The target is an NADPH azoreductase from Actinomycetes, or possibly one domain of it. The binder, a 112-residue nanobody, meets it at a site made of helices and neighbouring loops.

Target sequence: MACVLLISGSTREGSVHTAALRTAARFAPAEIDARLYSGLAALPAFLPGDPAPPASVVDLRRQVAAADAVMISTPEYAGALPGSLKNLFDWLVDGGDLTGKPAAWLSVVAPGQDEGARAGLESVLEHGGARLLRAGCVRVPLDVRAVDERGLVDDPLLHRAVQDVVQALIRSLAGPRPQPSWQVHSSVYPVITRNDAPSFVRRPDFR

Starting nanobody: EVQLVESGGGLVQAGGSLRLSCVASGITVASSMLAWYRQPPGNERDWVATIYKDATLYADSVKGRFTVSRDNAKNTLYLQMNSLEPEDTATYYCWDYENKIWGQGTLVTVSS

Predicted structure:
Amino acid sequence: MACVLLISGSTREGSVHTAALRTAARFAPAEIDARLYSGLAALPAFLPGDPAPPASVVDLRRQVAAADAVMISTPEYAGALPGSLKNLFDWLVDGGDLTGKPAAWLSVVAPGQDEGARAGLESVLEHGGARLLRAGCVRVPLDVRAVDERGLVDDPLLHRAVQDVVQALIRSLAGPRPQPSWQVHSSVYPVITRNDAPSFVRRPDFR
Amino acid sequence: EVQLVESGGGLVQAGGSLRLSCVASGITVASSMLAWYRQPPGNERDWVATIYKDATLYADSVKGRFTVSRDNAKNTLYLQMNSLEPEDTATYYCWDYENKIWGQGTLVTVSS
Repeated sequence: MACVLLISGSTREGSVHTAALRTAARFAPAEIDARLYSGLAALPAFLPGDPAPPASVVDLRRQVAAADAVMISTPEYAGALPGSLKNLFDWLVDGGDLTGKPAAWLSVVAPGQDEGARAGLESVLEHGGARLLRAGCVRVPLDVRAVDERGLVDDPLLHRAVQDVVQALIRSLAGPRPQPSWQVHSSVYPVITRNDAPSFVRRPDFR
Repeated sequence: EVQLVESGGGLVQAGGSLRLSCVASGITVASSMLAWYRQPPGNERDWVATIYKDATLYADSVKGRFTVSRDNAKNTLYLQMNSLEPEDTATYYCWDYENKIWGQGTLVTVSS
């Protein structure tokens, strides 16, 4: 059973981003244990190289380490990631906690309403060494009025999207194909060093 | 307490049909999000189909051959399986998303 950590970039009560992730956790497909991260507002401002990070940061890093993948849904504030979410990523990137970690985003706003946040998110994931699962990056526009009294969203398209993301995740975790002894280190990097995974780069300005 | 009890499994020849039942207690099937999963011999459980309200979802491998439905008066979930293939051989389970409860399973064997 794969563990997926769900991170909302919103600290606001009644957020549609948080409600979508809470719904994904509550109605998670059986293949995954999905958990909503609840500590965003309590993270202290990032301090580079802190030899004794606060307990809240230690807890964040423990949850990320335990997760097989991370899914993020975030509003766009001031054309970019919310400061609180960027702060979370500053801690994780500095700690190397995202290296090799499968990651995806769930956008719940209309097209054109979050391009800056999404570009910023993909940039911090790349800098942290995360593996962006393009097939797991989906958009399900939701009206804020879709959030019910339990803080959930009753939308069949959201449930379909979550099921599709989980199937993509399971396929990805089944894993890389081994090369035969690879002649791969043929040795030269074919430049993979770079970045040329098609599903990785959808925006010219991502980096 | 929530319980799910599958039945209707058996041996069937390729090309045949079979209908599985999942009788629920402790939940209301009409308002629950429920799924069928299957576990082929020696493999992990794979998602088959989901039903919630008027929406149904199917794995690509069964789309067009399997139909999930329910009978609210009997509080029962069904899986109608048509055009069965040997690859459909598995133990079939029903799953309640909200309570995270499995049934005990019913075995389907498709002979070639």

Numbering runs sequentially along each chain, not by an antibody scheme. The site spans target residues A25 to E31 and a second stretch from R150 to Q167. All structures and changes in binding described here are predictions, not measurements. Each mutant is made from, and compared with, the best design so far, called the reference.

## Leucine at 98

Q: What does E to L at position 98, in the nanobody's CDR3, do?

A: The mutant underperforms badly in silico. In the reference, E98 forms a salt bridge with the target's R26 and rests against R26 and F27. Leucine cannot pair with a charge, which may explain why no reliable binding pose emerges.

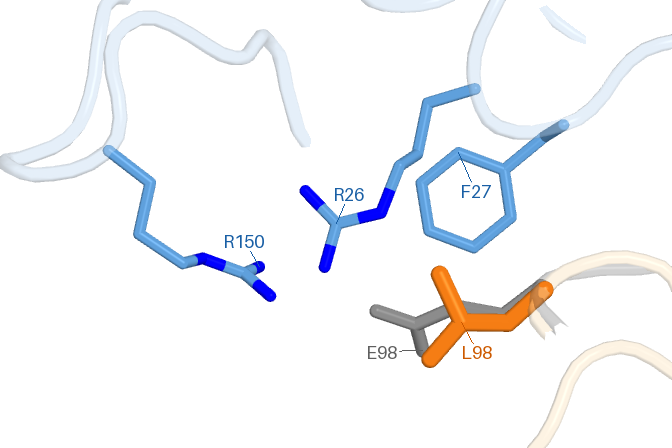
E to L at position 98 near target R26, F27 and R150, with the old side chain gray, the new one orange and target residues blue. These views use one predicted model apiece and draw its polar contacts as dashes; some don't hold up in repeat predictions, and the text doesn't count them.

## Tryptophan at 98

Q: How about E to W at position 98?

A: This is predicted to diminish binding sharply, and the pose is uncertain. A large ring could in principle stack on the target's R26 or F27, but it apparently cannot replace the salt bridge.

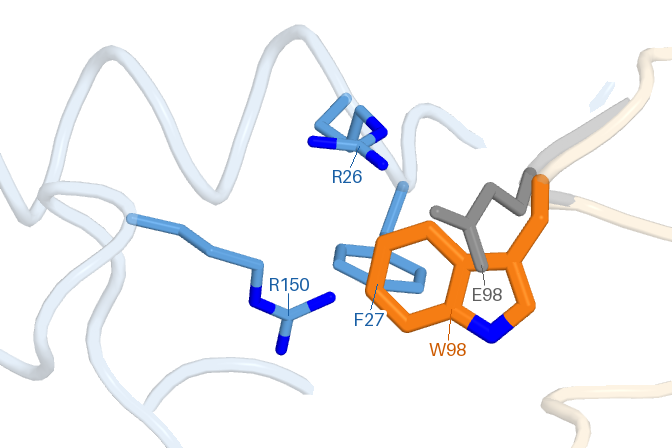
E to W at position 98, with target R26, F27 and R150.

## Asparagine at 52

Q: What follows from Y to N at position 52, in CDR2?

A: Predicted binding is essentially unchanged, and the reference stays. Y52 hydrogen-bonds to the target's D154 and lies against D154 and H159, whereas asparagine only grazes P156 and H159. The hydrogen bond therefore seems dispensable.

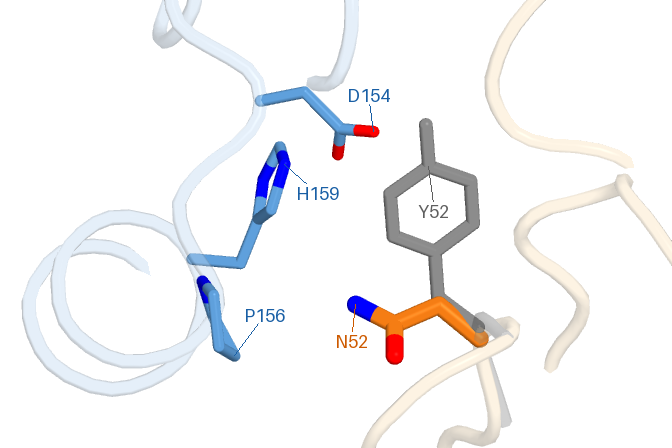
Y to N at position 52, with target D154, P156 and H159.

## Arginine at 95

Q: How does W to R at position 95, in CDR3, fare?

A: It falls far behind in silico, with no dependable pose. W95 covers the target's small, nonpolar A30, a contact probably ill suited to a flexible, charged side chain.

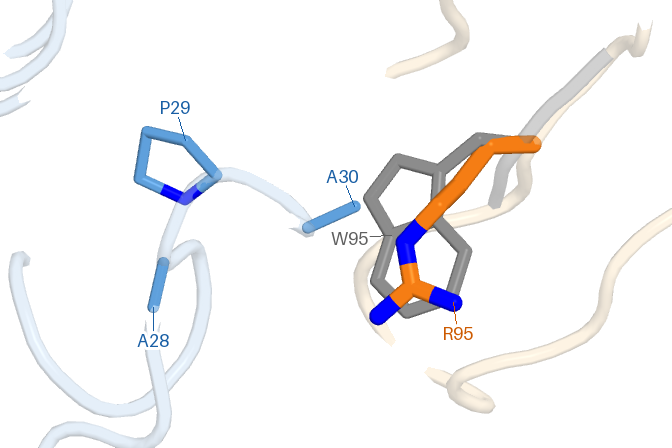
W to R at position 95, with target A28, P29 and A30.

## Lysine at 55

Q: What is the effect of A to K at position 55, in CDR2?

A: A steep loss of binding is predicted, and the nanobody cannot be placed reliably. A55 only brushes the target's P156, so lost contact explains little. Lysine may be too bulky here, or its charge unwelcome.

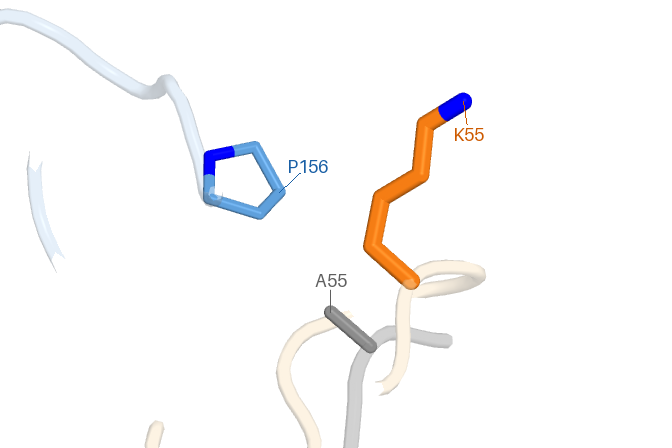
A to K at position 55, with target P156.

## Isoleucine at 57

Q: What happens with L to I at position 57, in CDR2?

A: The mutant strongly underperforms in silico and lacks a trustworthy pose. L57 leans on the target's R160. Isoleucine is just as large and nonpolar but branches closer to the backbone, so shape is the likely problem.

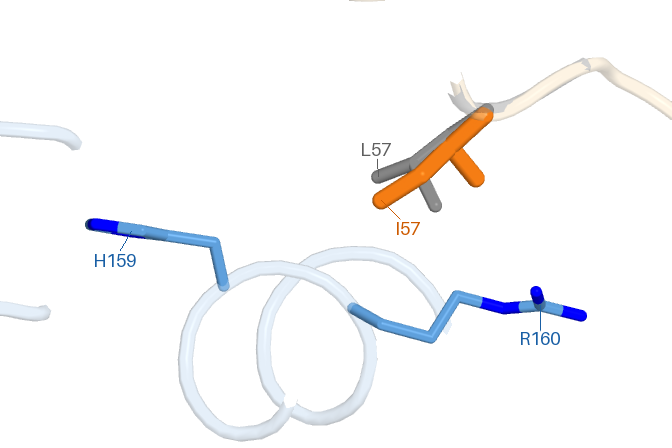
L to I at position 57, with target H159 and R160.

## Lysine at 57

Q: And L to K at position 57?

A: It roughly ties the reference in silico and is not kept. The pose shifts, and K57 trades the contact with target R160 for a salt bridge to D164, a hydrogen bond to Q167 and packing against P180 and W182.

Elsewhere, the nanobody's M33 and Y97 gain packing with target Q163 while W47 loses it, and Y52 reaches target P156. New contacts need not add up to a net gain.

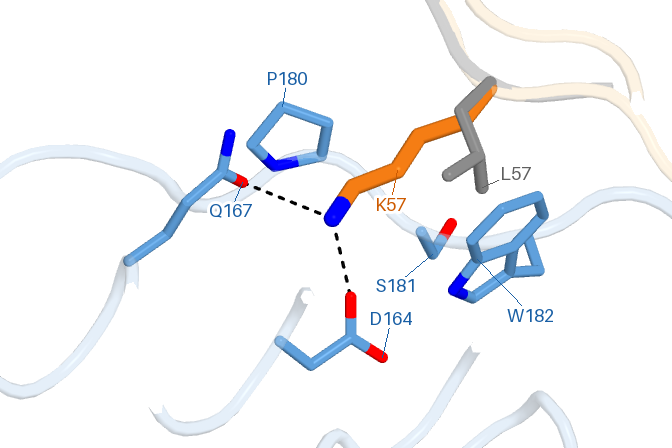
L to K at position 57, with target D164, Q167, P180, S181 and W182.

## Methionine at 98

Q: What does E to M at position 98 bring?

A: Predicted binding drops heavily, leaving no clear pose. Methionine roughly matches glutamate's reach but is neutral, again suggesting that the target's R26 needs a charged partner.

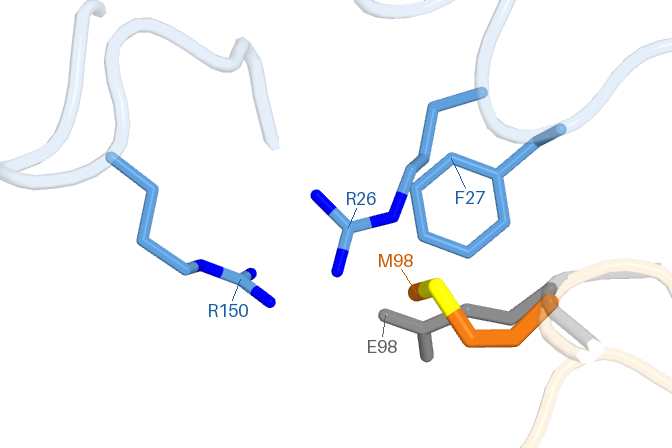
E to M at position 98, with target R26, F27 and R150.

## Valine at 57

Q: How does L to V at position 57 compare?

A: It underperforms by a wide margin in silico, and its placement is uncertain. Valine has less reach toward the target's R160 and, like isoleucine, branches at its first side-chain carbon. Leucine and lysine do not, which may be why they are tolerated.

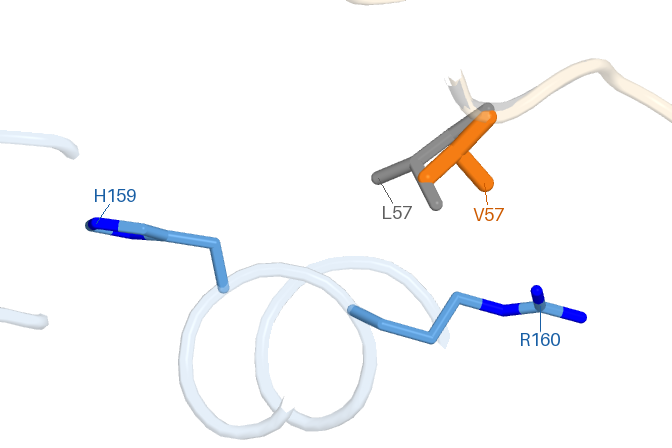
L to V at position 57, with target H159 and R160.

## Glutamate at 100

Q: What comes of K to E at position 100, in CDR3?

A: The substitution is predicted to diminish binding greatly, with no credible pose. K100 only skims the target's A25, R26 and A28, so these contacts do not explain a loss this large.

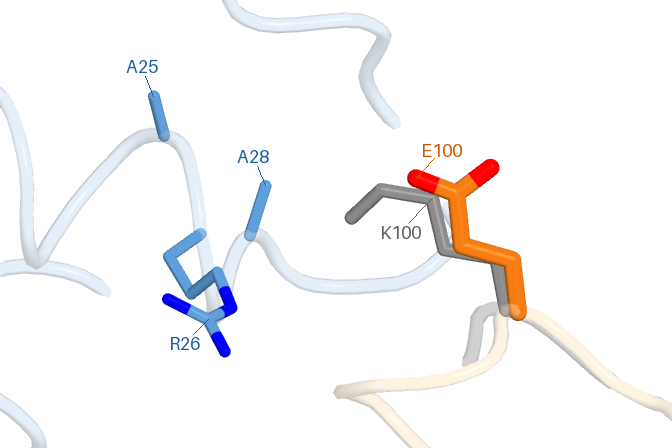
K to E at position 100, with target A25, R26 and A28.

## Histidine at 97

Q: What does Y to H at position 97, in CDR3, do?

A: The mutant outperforms in silico and becomes the reference. Y97 lies against the target's F27, A28 and P29 and hydrogen-bonds to Q163. Histidine gives up that bond and the A28 packing, stays against F27 and P29, and hydrogen-bonds to the F27 backbone. The smaller ring seems to put a polar nitrogen where the target's main chain can use it.

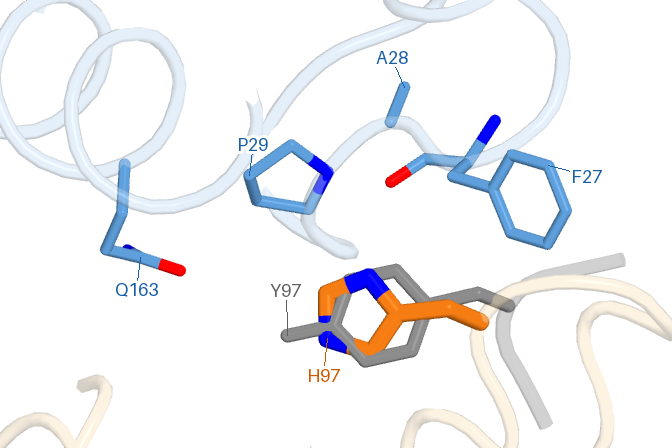
Y to H at position 97, with target F27, A28, P29 and Q163.

## Isoleucine at 100

Q: How about K to I at position 100?

A: A large decline in binding is predicted, and no pose is convincing. In the new reference, K100 hydrogen-bonds to the backbone of target R26. Neither isoleucine nor glutamate has a side chain that can donate such a bond, so lysine's long, positive arm may be what matters.

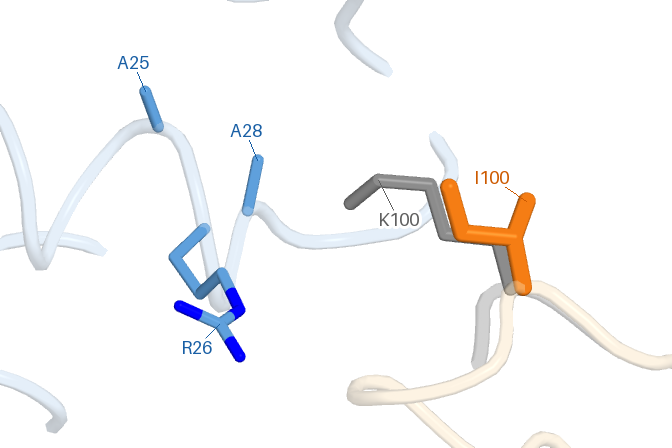
K to I at position 100, with target A25, R26 and A28.

## Phenylalanine at 52

Q: What follows from Y to F at position 52?

A: This is predicted to boost binding, and the mutant takes over as the reference, keeping H97. Removing the hydroxyl ends the hydrogen bond to target D154, but the ring still meets D154 and H159 and now also P156. As asparagine suggested, the bond is expendable, and snug nonpolar contact appears to be worth more.

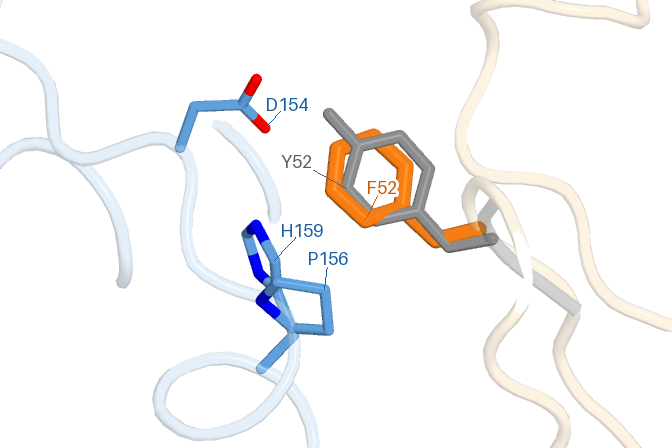
Y to F at position 52, with target D154, P156 and H159.

## Proline at 52

Q: And F to P at position 52?

A: It underperforms in silico. Proline keeps contact with target H159 but loses D154 and P156, and may also constrain the loop. The nanobody's K53 gains packing against D154, while its K63 comes near the like-charged R160 of the target, a possible further cost.

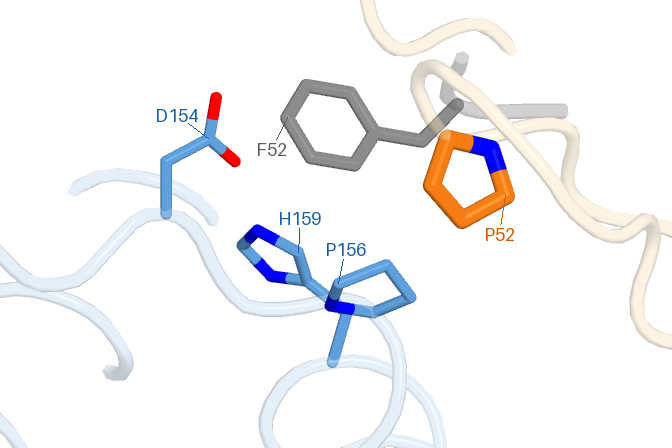
F to P at position 52, with target D154, P156 and H159.

## Isoleucine at 95

Q: How does W to I at position 95 fare?

A: Binding is predicted to diminish severely, and the pose is unreliable. Isoleucine is nonpolar but lacks the broad face that tryptophan lays on target A30, so hydrophobicity alone seems insufficient.

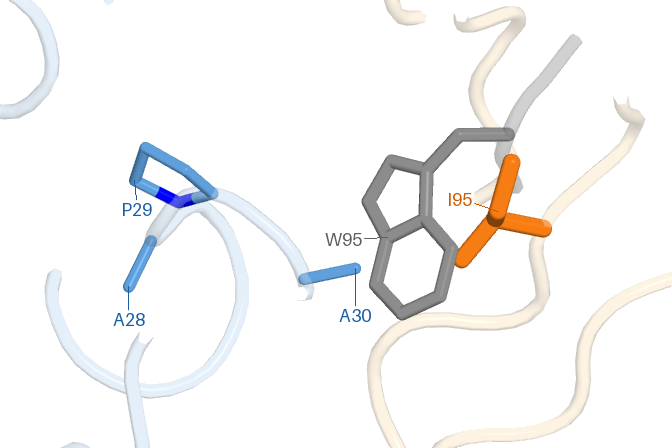
W to I at position 95, with target A28, P29 and A30.

## Aspartate at 98

Q: What is the effect of E to D at position 98?

A: The mutant trails far behind in silico, without a well-defined pose. Aspartate keeps the charge but is one carbon shorter. Together with the neutral substitutions, this suggests that pairing with target R26 takes both charge and reach.

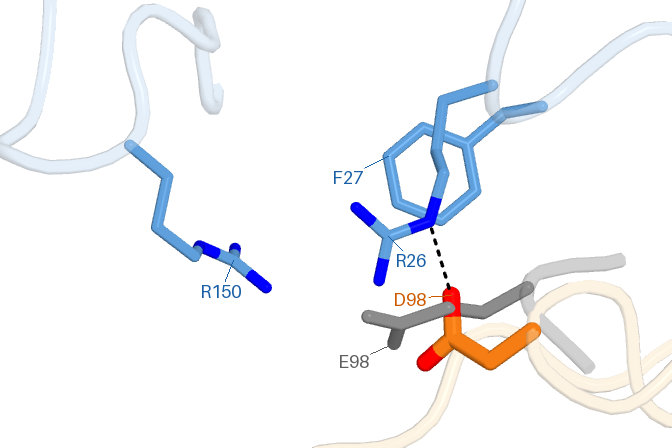
E to D at position 98, with target R26, F27 and R150.

## Tyrosine at 95

Q: What happens with W to Y at position 95?

A: It underperforms heavily in silico and yields no dependable pose. Even another aromatic residue does not stand in for W95. Tryptophan's double ring may be needed to cover target A30 or to support the nanobody's own structure.

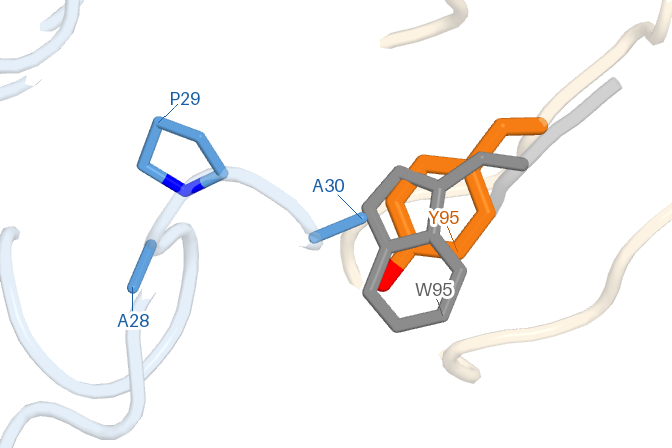
W to Y at position 95, with target A28, P29 and A30.

## What this target wants

The best design carries Y to H at position 97 and Y to F at position 52. It far outperforms the start in silico, with a confidently predicted interface.

Final nanobody: EVQLVESGGGLVQAGGSLRLSCVASGITVASSMLAWYRQPPGNERDWVATIFKDATLYADSVKGRFTVSRDNAKNTLYLQMNSLEPEDTATYYCWDHENKIWGQGTLVTVSS

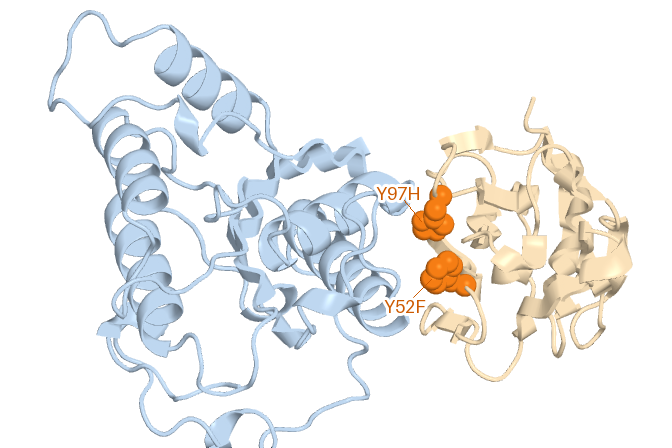
The final complex, with the target pale blue, the nanobody pale orange and the substituted side chains as orange spheres.

Along the target's R26 to E31, the predictions favor polar anchors beside aromatic packing. The nanobody's E98 pairs with R26, K100 bonds to the R26 backbone, H97 bonds to the backbone of F27 and A28, and W95 covers A30. Its framework residues Y37 and W102, never varied, also meet A30.

Along the target's D154 to Q167, they favor a nonpolar ring at nanobody position 52, against P156 and H159, a small alanine at 55 and leucine at 57, with lysine about equal there. The nanobody's K53 salt bridge to D154, T56 backbone bond to R160 and packing by M33 and W47 complete the interface, though none is tested.

The predictions argue against neutralizing or shortening E98, replacing W95 or K100, and using proline at 52, lysine at 55, or isoleucine or valine at 57.